The target is the large ribosomal subunit protein uL11c, or possibly just one domain of it. The starting design, a 94-residue helical minibinder, sat against a leucine-rich helix in its C-terminal part, the loop after that helix and a neighbouring strand.

Target sequence: MILKILTIIKLELIAGKATPMPPIGPALGQYGLDISKFCKEYNNQTSTQSNTVIPVEITIFENRTFSFILKTPPTSQLLLKAAKIIKGSSEPNQKVVGSISHETLNKIVLVKLLDLNTKNLNSAYNIILGTAKNMGITVLD

Starting binder: SMPRQVLDIFEKLEPHEKHRFMHKLVNNPKRPFARNLLEQTGALSAEEFRSFMERMFELAKDDPGLMYRLQRFVRQLEGYADPEQRRILREIFQ

All structures and binding effects here came from structure prediction, so take them as presumably sensible estimates rather than measurements.

Each round modified the best design so far, which I'll call the reference. The first replacement, F21L, was predicted to be very harmful. F21, in binder helix 2, had rested on target L110 and L114, and with leucine the binder could not be placed reliably. A smaller side chain probably could not cover both leucines as the ring did.

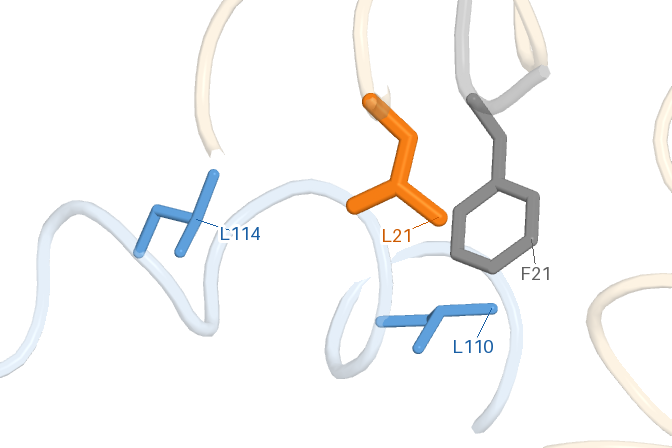
F21L beside target L110 and L114, with the old side chain in gray, the new one in orange and target residues in blue. Dashes in these pictures mark polar contacts in a single prediction; the description keeps to bonds found in a majority of the models.

With I9V in helix 1, computed binding went down. Valine still touched target N106, K107 and L110, but binder M2 lost its contact with target L121. Being one carbon shorter, valine may have filled the same spot less snugly.

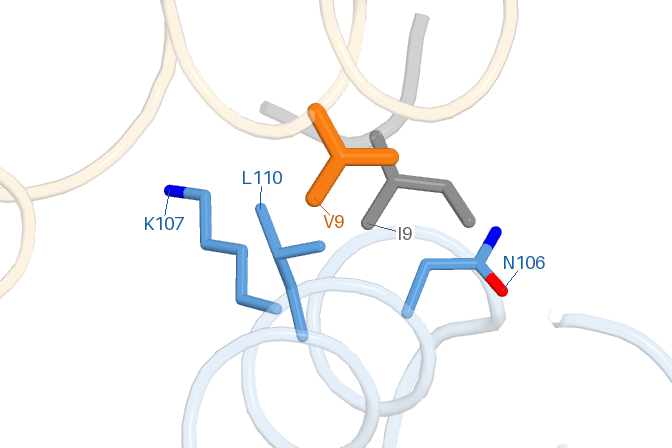
I9V with target N106, K107 and L110.

L13G sharply decreased predicted affinity. L13, in the loop between the binder's first two helices, had lain against target K107 and L110, and the variant had no trustworthy pose. Glycine removes the hydrophobic side chain and loosens the backbone, and either could have mattered.

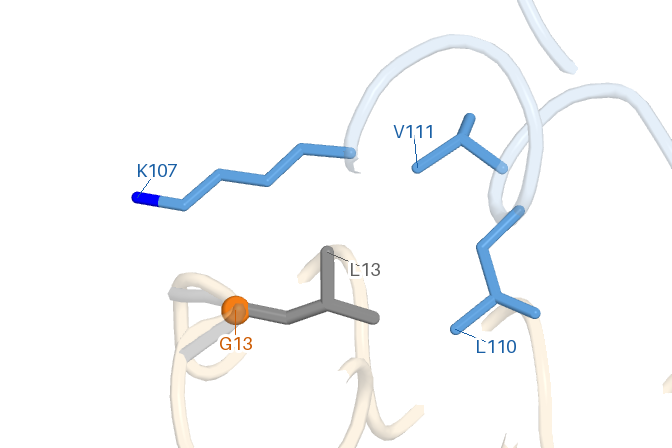
L13G laid onto the earlier pose, with target K107, L110 and V111.

K12A/F33W was expected to be a much weaker binder, and its placement was uncertain. Binder K12 had contacted target E103 and K107. F33, in helix 3, had nestled among target L113, L114 and K119, with a backbone hydrogen bond to T118. Tryptophan may have been too bulky there, but neither replacement was tested alone.

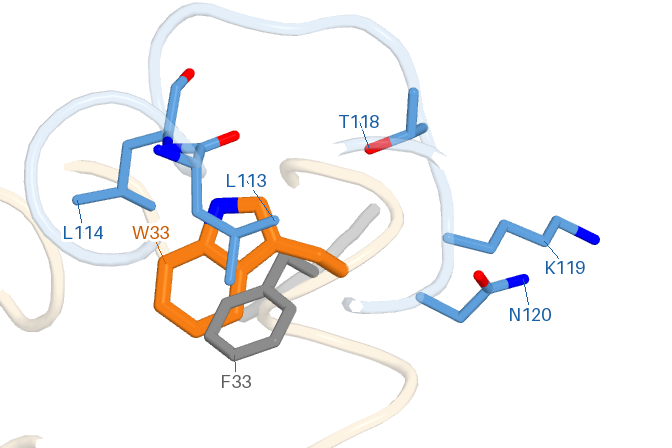
F33W with target L113, L114, T118, K119 and N120.

T41V in helix 3 greatly increased predicted affinity and became the reference. Neither side chain made steady contact with the target. Elsewhere, binder F10 gained target L110 and binder Y68 gained target I5 and F61, while binder M2 left L121. Exchanging a hydroxyl for a methyl may have changed how the binder's helices settled together, an indirect effect that the contacts cannot confirm.

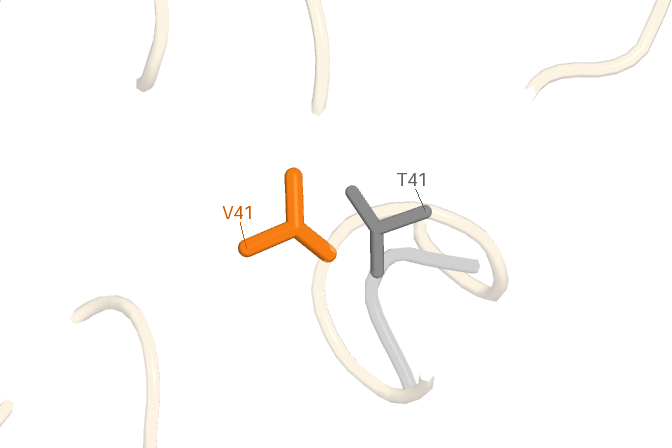
T41V, with the old binder laid onto the new pose and no target residue close enough to draw.

F57H in helix 4 was predicted to be harmless, but offered no gain and was not kept. The phenylalanine had touched target M1, whereas histidine had no lasting partner, suggesting that this contact at the chain's end was worth little.

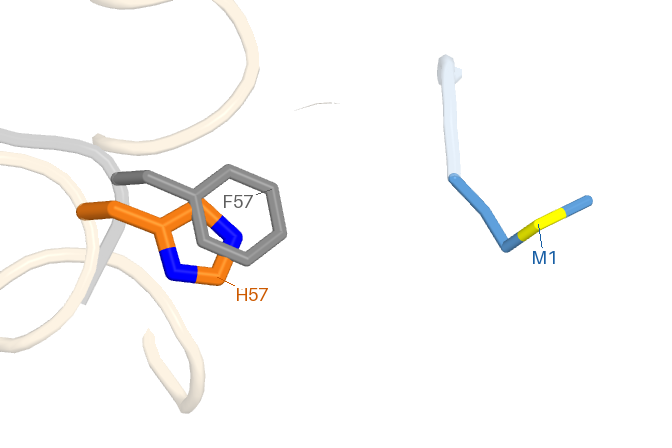
F57H with target M1.

H16Q in helix 2 lowered computed binding. Histidine had leaned on target Q45, while glutamine only grazed N44 and Q45. Binder Y68 picked up target I2, but binder F10 lost L110 and binder R69 lost S67 and I69, so the cost may have been spread across the interface.

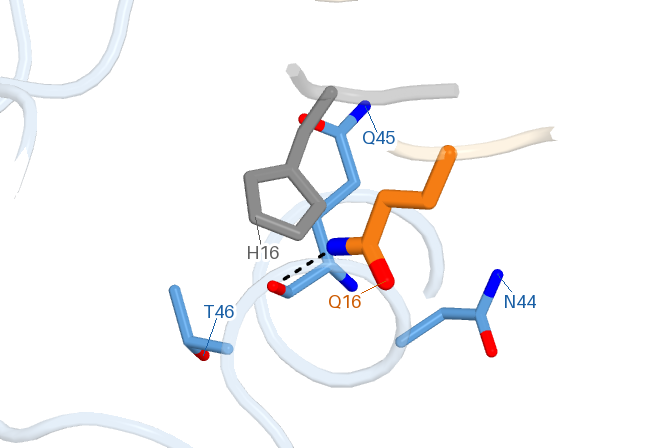
H16Q with target N44, Q45 and T46, the old binder laid onto the new pose.

K24R, also in helix 2, was expected to give a weaker binder. Arginine kept lysine's salt bridge to target D115 and its contact with L114, and added I69, but lost the hydrogen bond to T72. Other binder contacts shifted too: H23 and N27 gained some, while F10, H16 and R69 lost some. Preserving the charge was apparently not enough.

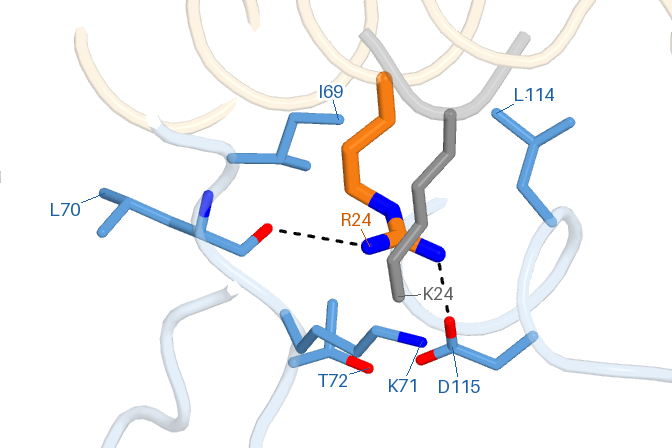
K24R with target I69, T72, L114 and D115, the old binder laid onto the new pose.

Computed binding fell steeply with F33Y/Q71G. Tyrosine kept most of F33's contacts but lost target L114. In helix 5, binder Q71 had hydrogen-bonded to the backbone of target M1 and L3 and touched I2, none of which glycine maintained. Either loss could explain the result.

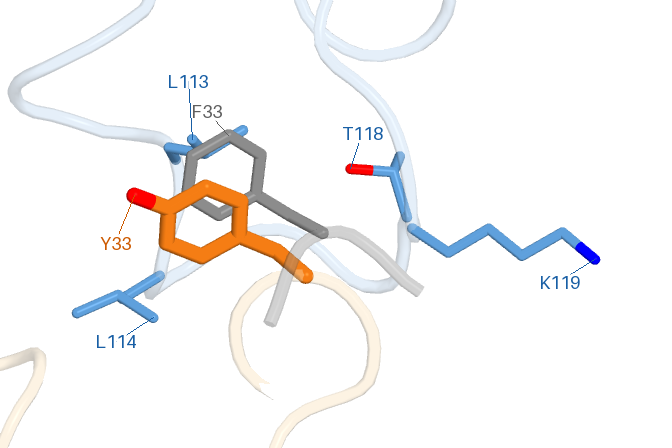
F33Y with target L113, L114, T118 and K119, the old binder laid onto the new pose.

F10I/F93L was predicted to be harmful. Binder position 10 still met target L110, and position 93, in helix 6, only brushed target M1 before and after. Binder L13 did lose L110, hinting at disturbed packing around that leucine, though the round did not separate the two replacements.

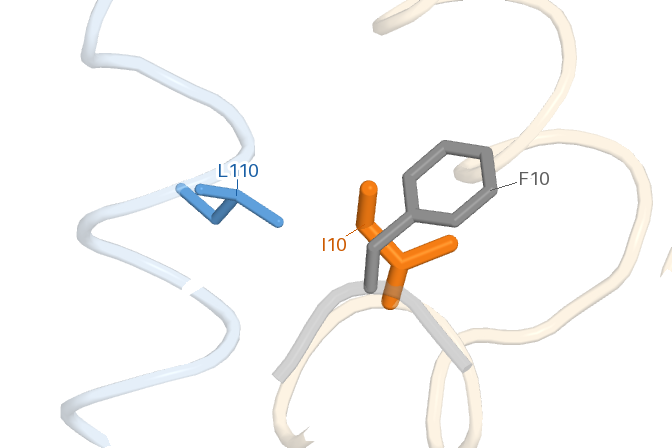
F10I with target L110.

For E17F/F33I, predicted affinity decreased greatly, and no dependable pose emerged. Binder E17 in helix 2 had rested on target V111. A large ring there, or a β-branched side chain in place of the flat F33, could each have spoiled the fit.

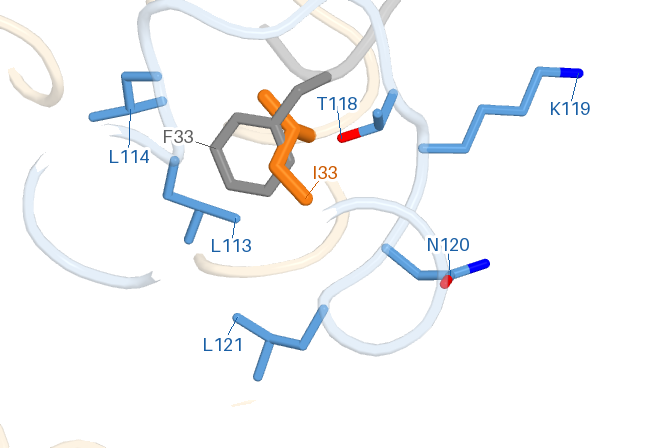
F33I with target L113, L114 and T118 through L121.

P32Y/G65Y was expected to bind much more weakly. Both tyrosines actually gained contacts: Y32 in helix 3 added target N117 to K119, and Y65 in helix 5 lay on target L3, F61 and S67, where glycine had hardly reached the surface. However, binder Y68 traded target I5 and F61 for M1, and binder F10 lost L110. The added bulk may have displaced better packing.

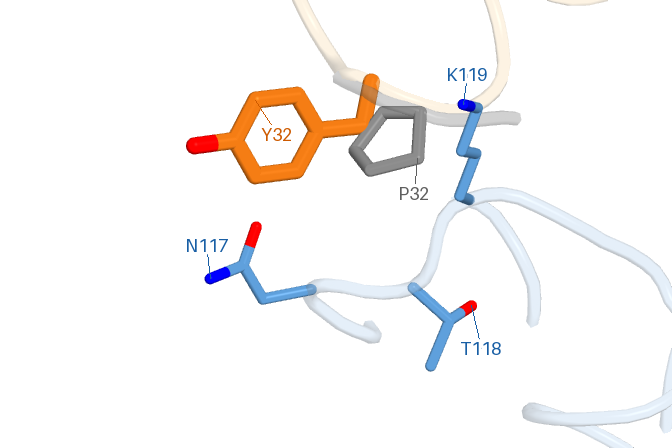
P32Y with target N117, T118 and K119, the old binder laid onto the new pose.

P64I in helix 5 was predicted to be helpful and joined T41V in the reference. Proline had touched target L3, F61 and T65, and isoleucine kept just the hydrophobic L3 and F61. The contacts alone don't explain the gain, though isoleucine may have suited that patch, or the helix, better.

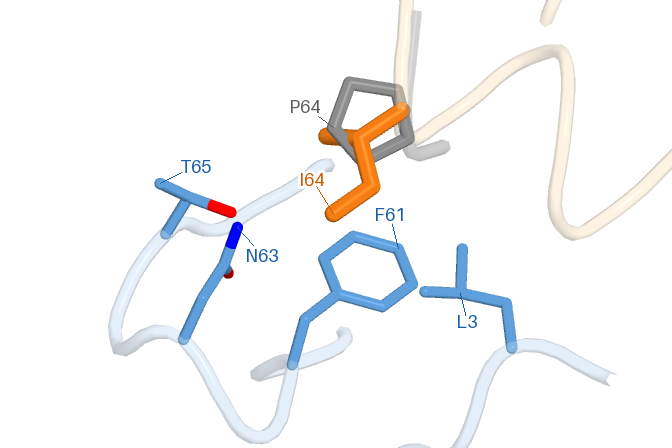
P64I with target L3, F61, N63 and T65.

E17Y sent computed binding far down, leaving no convincing pose. Glutamate's contact had been with target V111, a hydrophobic residue that might seem to invite a ring. This result, consistent with the round containing E17F, suggests there was too little room for one.

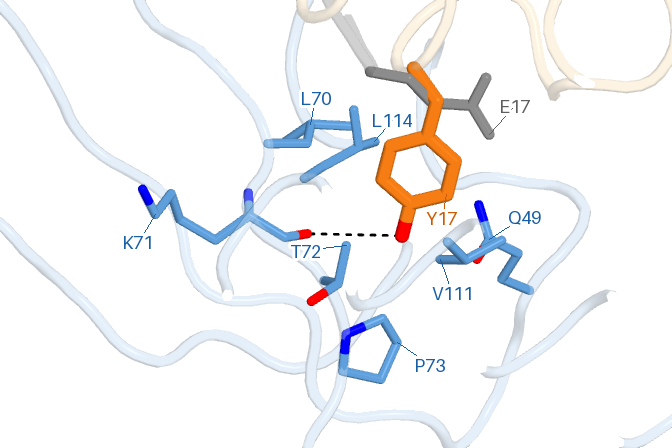
E17Y with target L70, T72, V111 and L114 among its neighbours.

H19R in helix 2 left predicted affinity about unchanged and was not carried forward. Histidine's hydrogen bond to target S67 gave way to one from arginine to the F68 backbone. Binder R69 switched from target S67 to T59, and binder R20 and M67 gained I69 and L3, respectively. The strands seemed to accept either arrangement.

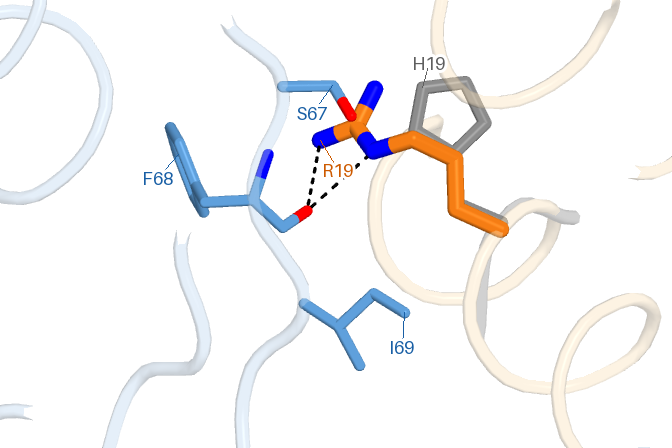
H19R with target S67, F68 and I69.

R20H/N36V was predicted to be severely harmful, and the binder's position became uncertain. R20 in helix 2 had hydrogen-bonded to the backbone of target L70 and touched T72, while N36 in helix 3 had bonded to the backbone of target K119. Histidine has less reach and valine has no polar side chain, so either could have been responsible.

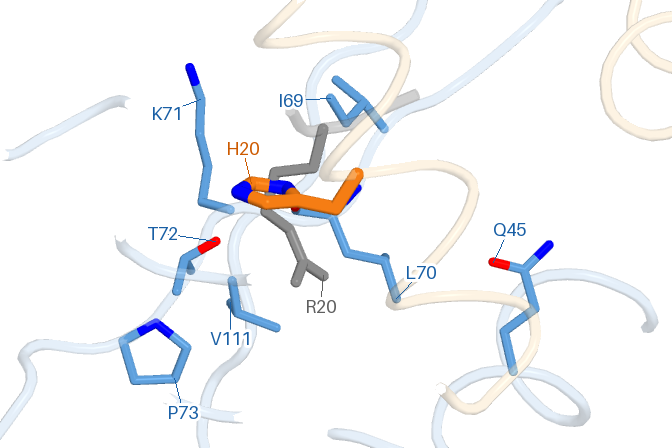
R20H with target Q45, I69 through P73, and V111.

With H16Q/H19N, computed binding went up, making this the reference. Q16 kept the contact with target Q45 and added hydrogen bonds to the backbone of F68 and L70. N19 gave up the bond to target S67 and only skimmed S67 and I69. Binder I9, R31 and M67 also gained contacts with target L121, L116 and L3, respectively. Since H16Q alone had been predicted to be harmful, the smaller neighbour may have let glutamine reach the strand. However, H19N was never tried alone, and the earlier round lacked P64I.

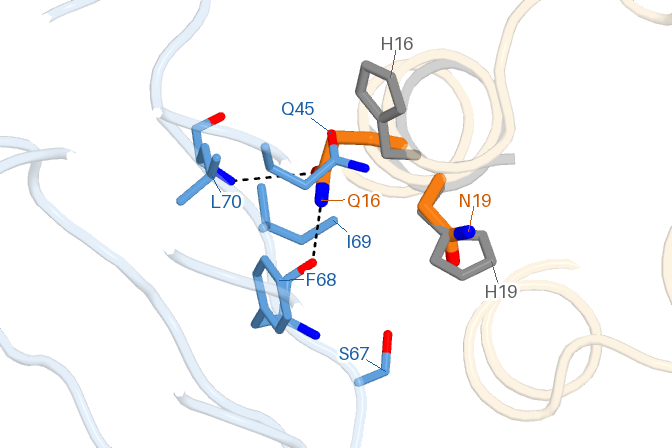
H16Q/H19N with target Q45, S67, F68, I69 and L70.

The best design overall therefore carried H16Q/H19N/T41V/P64I. It was expected to be a much stronger binder than the start, and its interface was predicted with confidence.

Final binder: SMPRQVLDIFEKLEPQEKNRFMHKLVNNPKRPFARNLLEQVGALSAEEFRSFMERMFELAKDDIGLMYRLQRFVRQLEGYADPEQRRILREIFQ

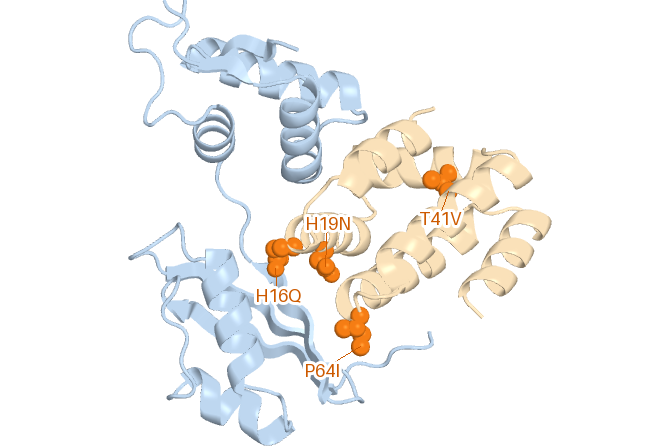
The whole final complex, with the target in pale blue, the binder in pale orange and side chains that differ from the start as orange spheres.

For this target, the predictions favor close hydrophobic cover of L110, L113 and L114. On the binder, that meant isoleucine at 9, leucine at 13, phenylalanine at 21 and probably phenylalanine at 33, which was only changed in pairs. A second patch, target L3, I5 and F61, suited binder I64 and Y68, with valine at 41 apparently helping from outside the interface.

Around those patches, the predictions favor polar binder side chains of suitable reach: lysine at 24 for target T72 and D115, glutamine at 16 (alongside asparagine at 19) for the strand backbone, and, less certainly, the original R20, N36 and Q71. They argue against shrinking the hydrophobic side chains at 9, 13 and 21, putting an aromatic ring at 17, or adding bulk at 32 and 65 together.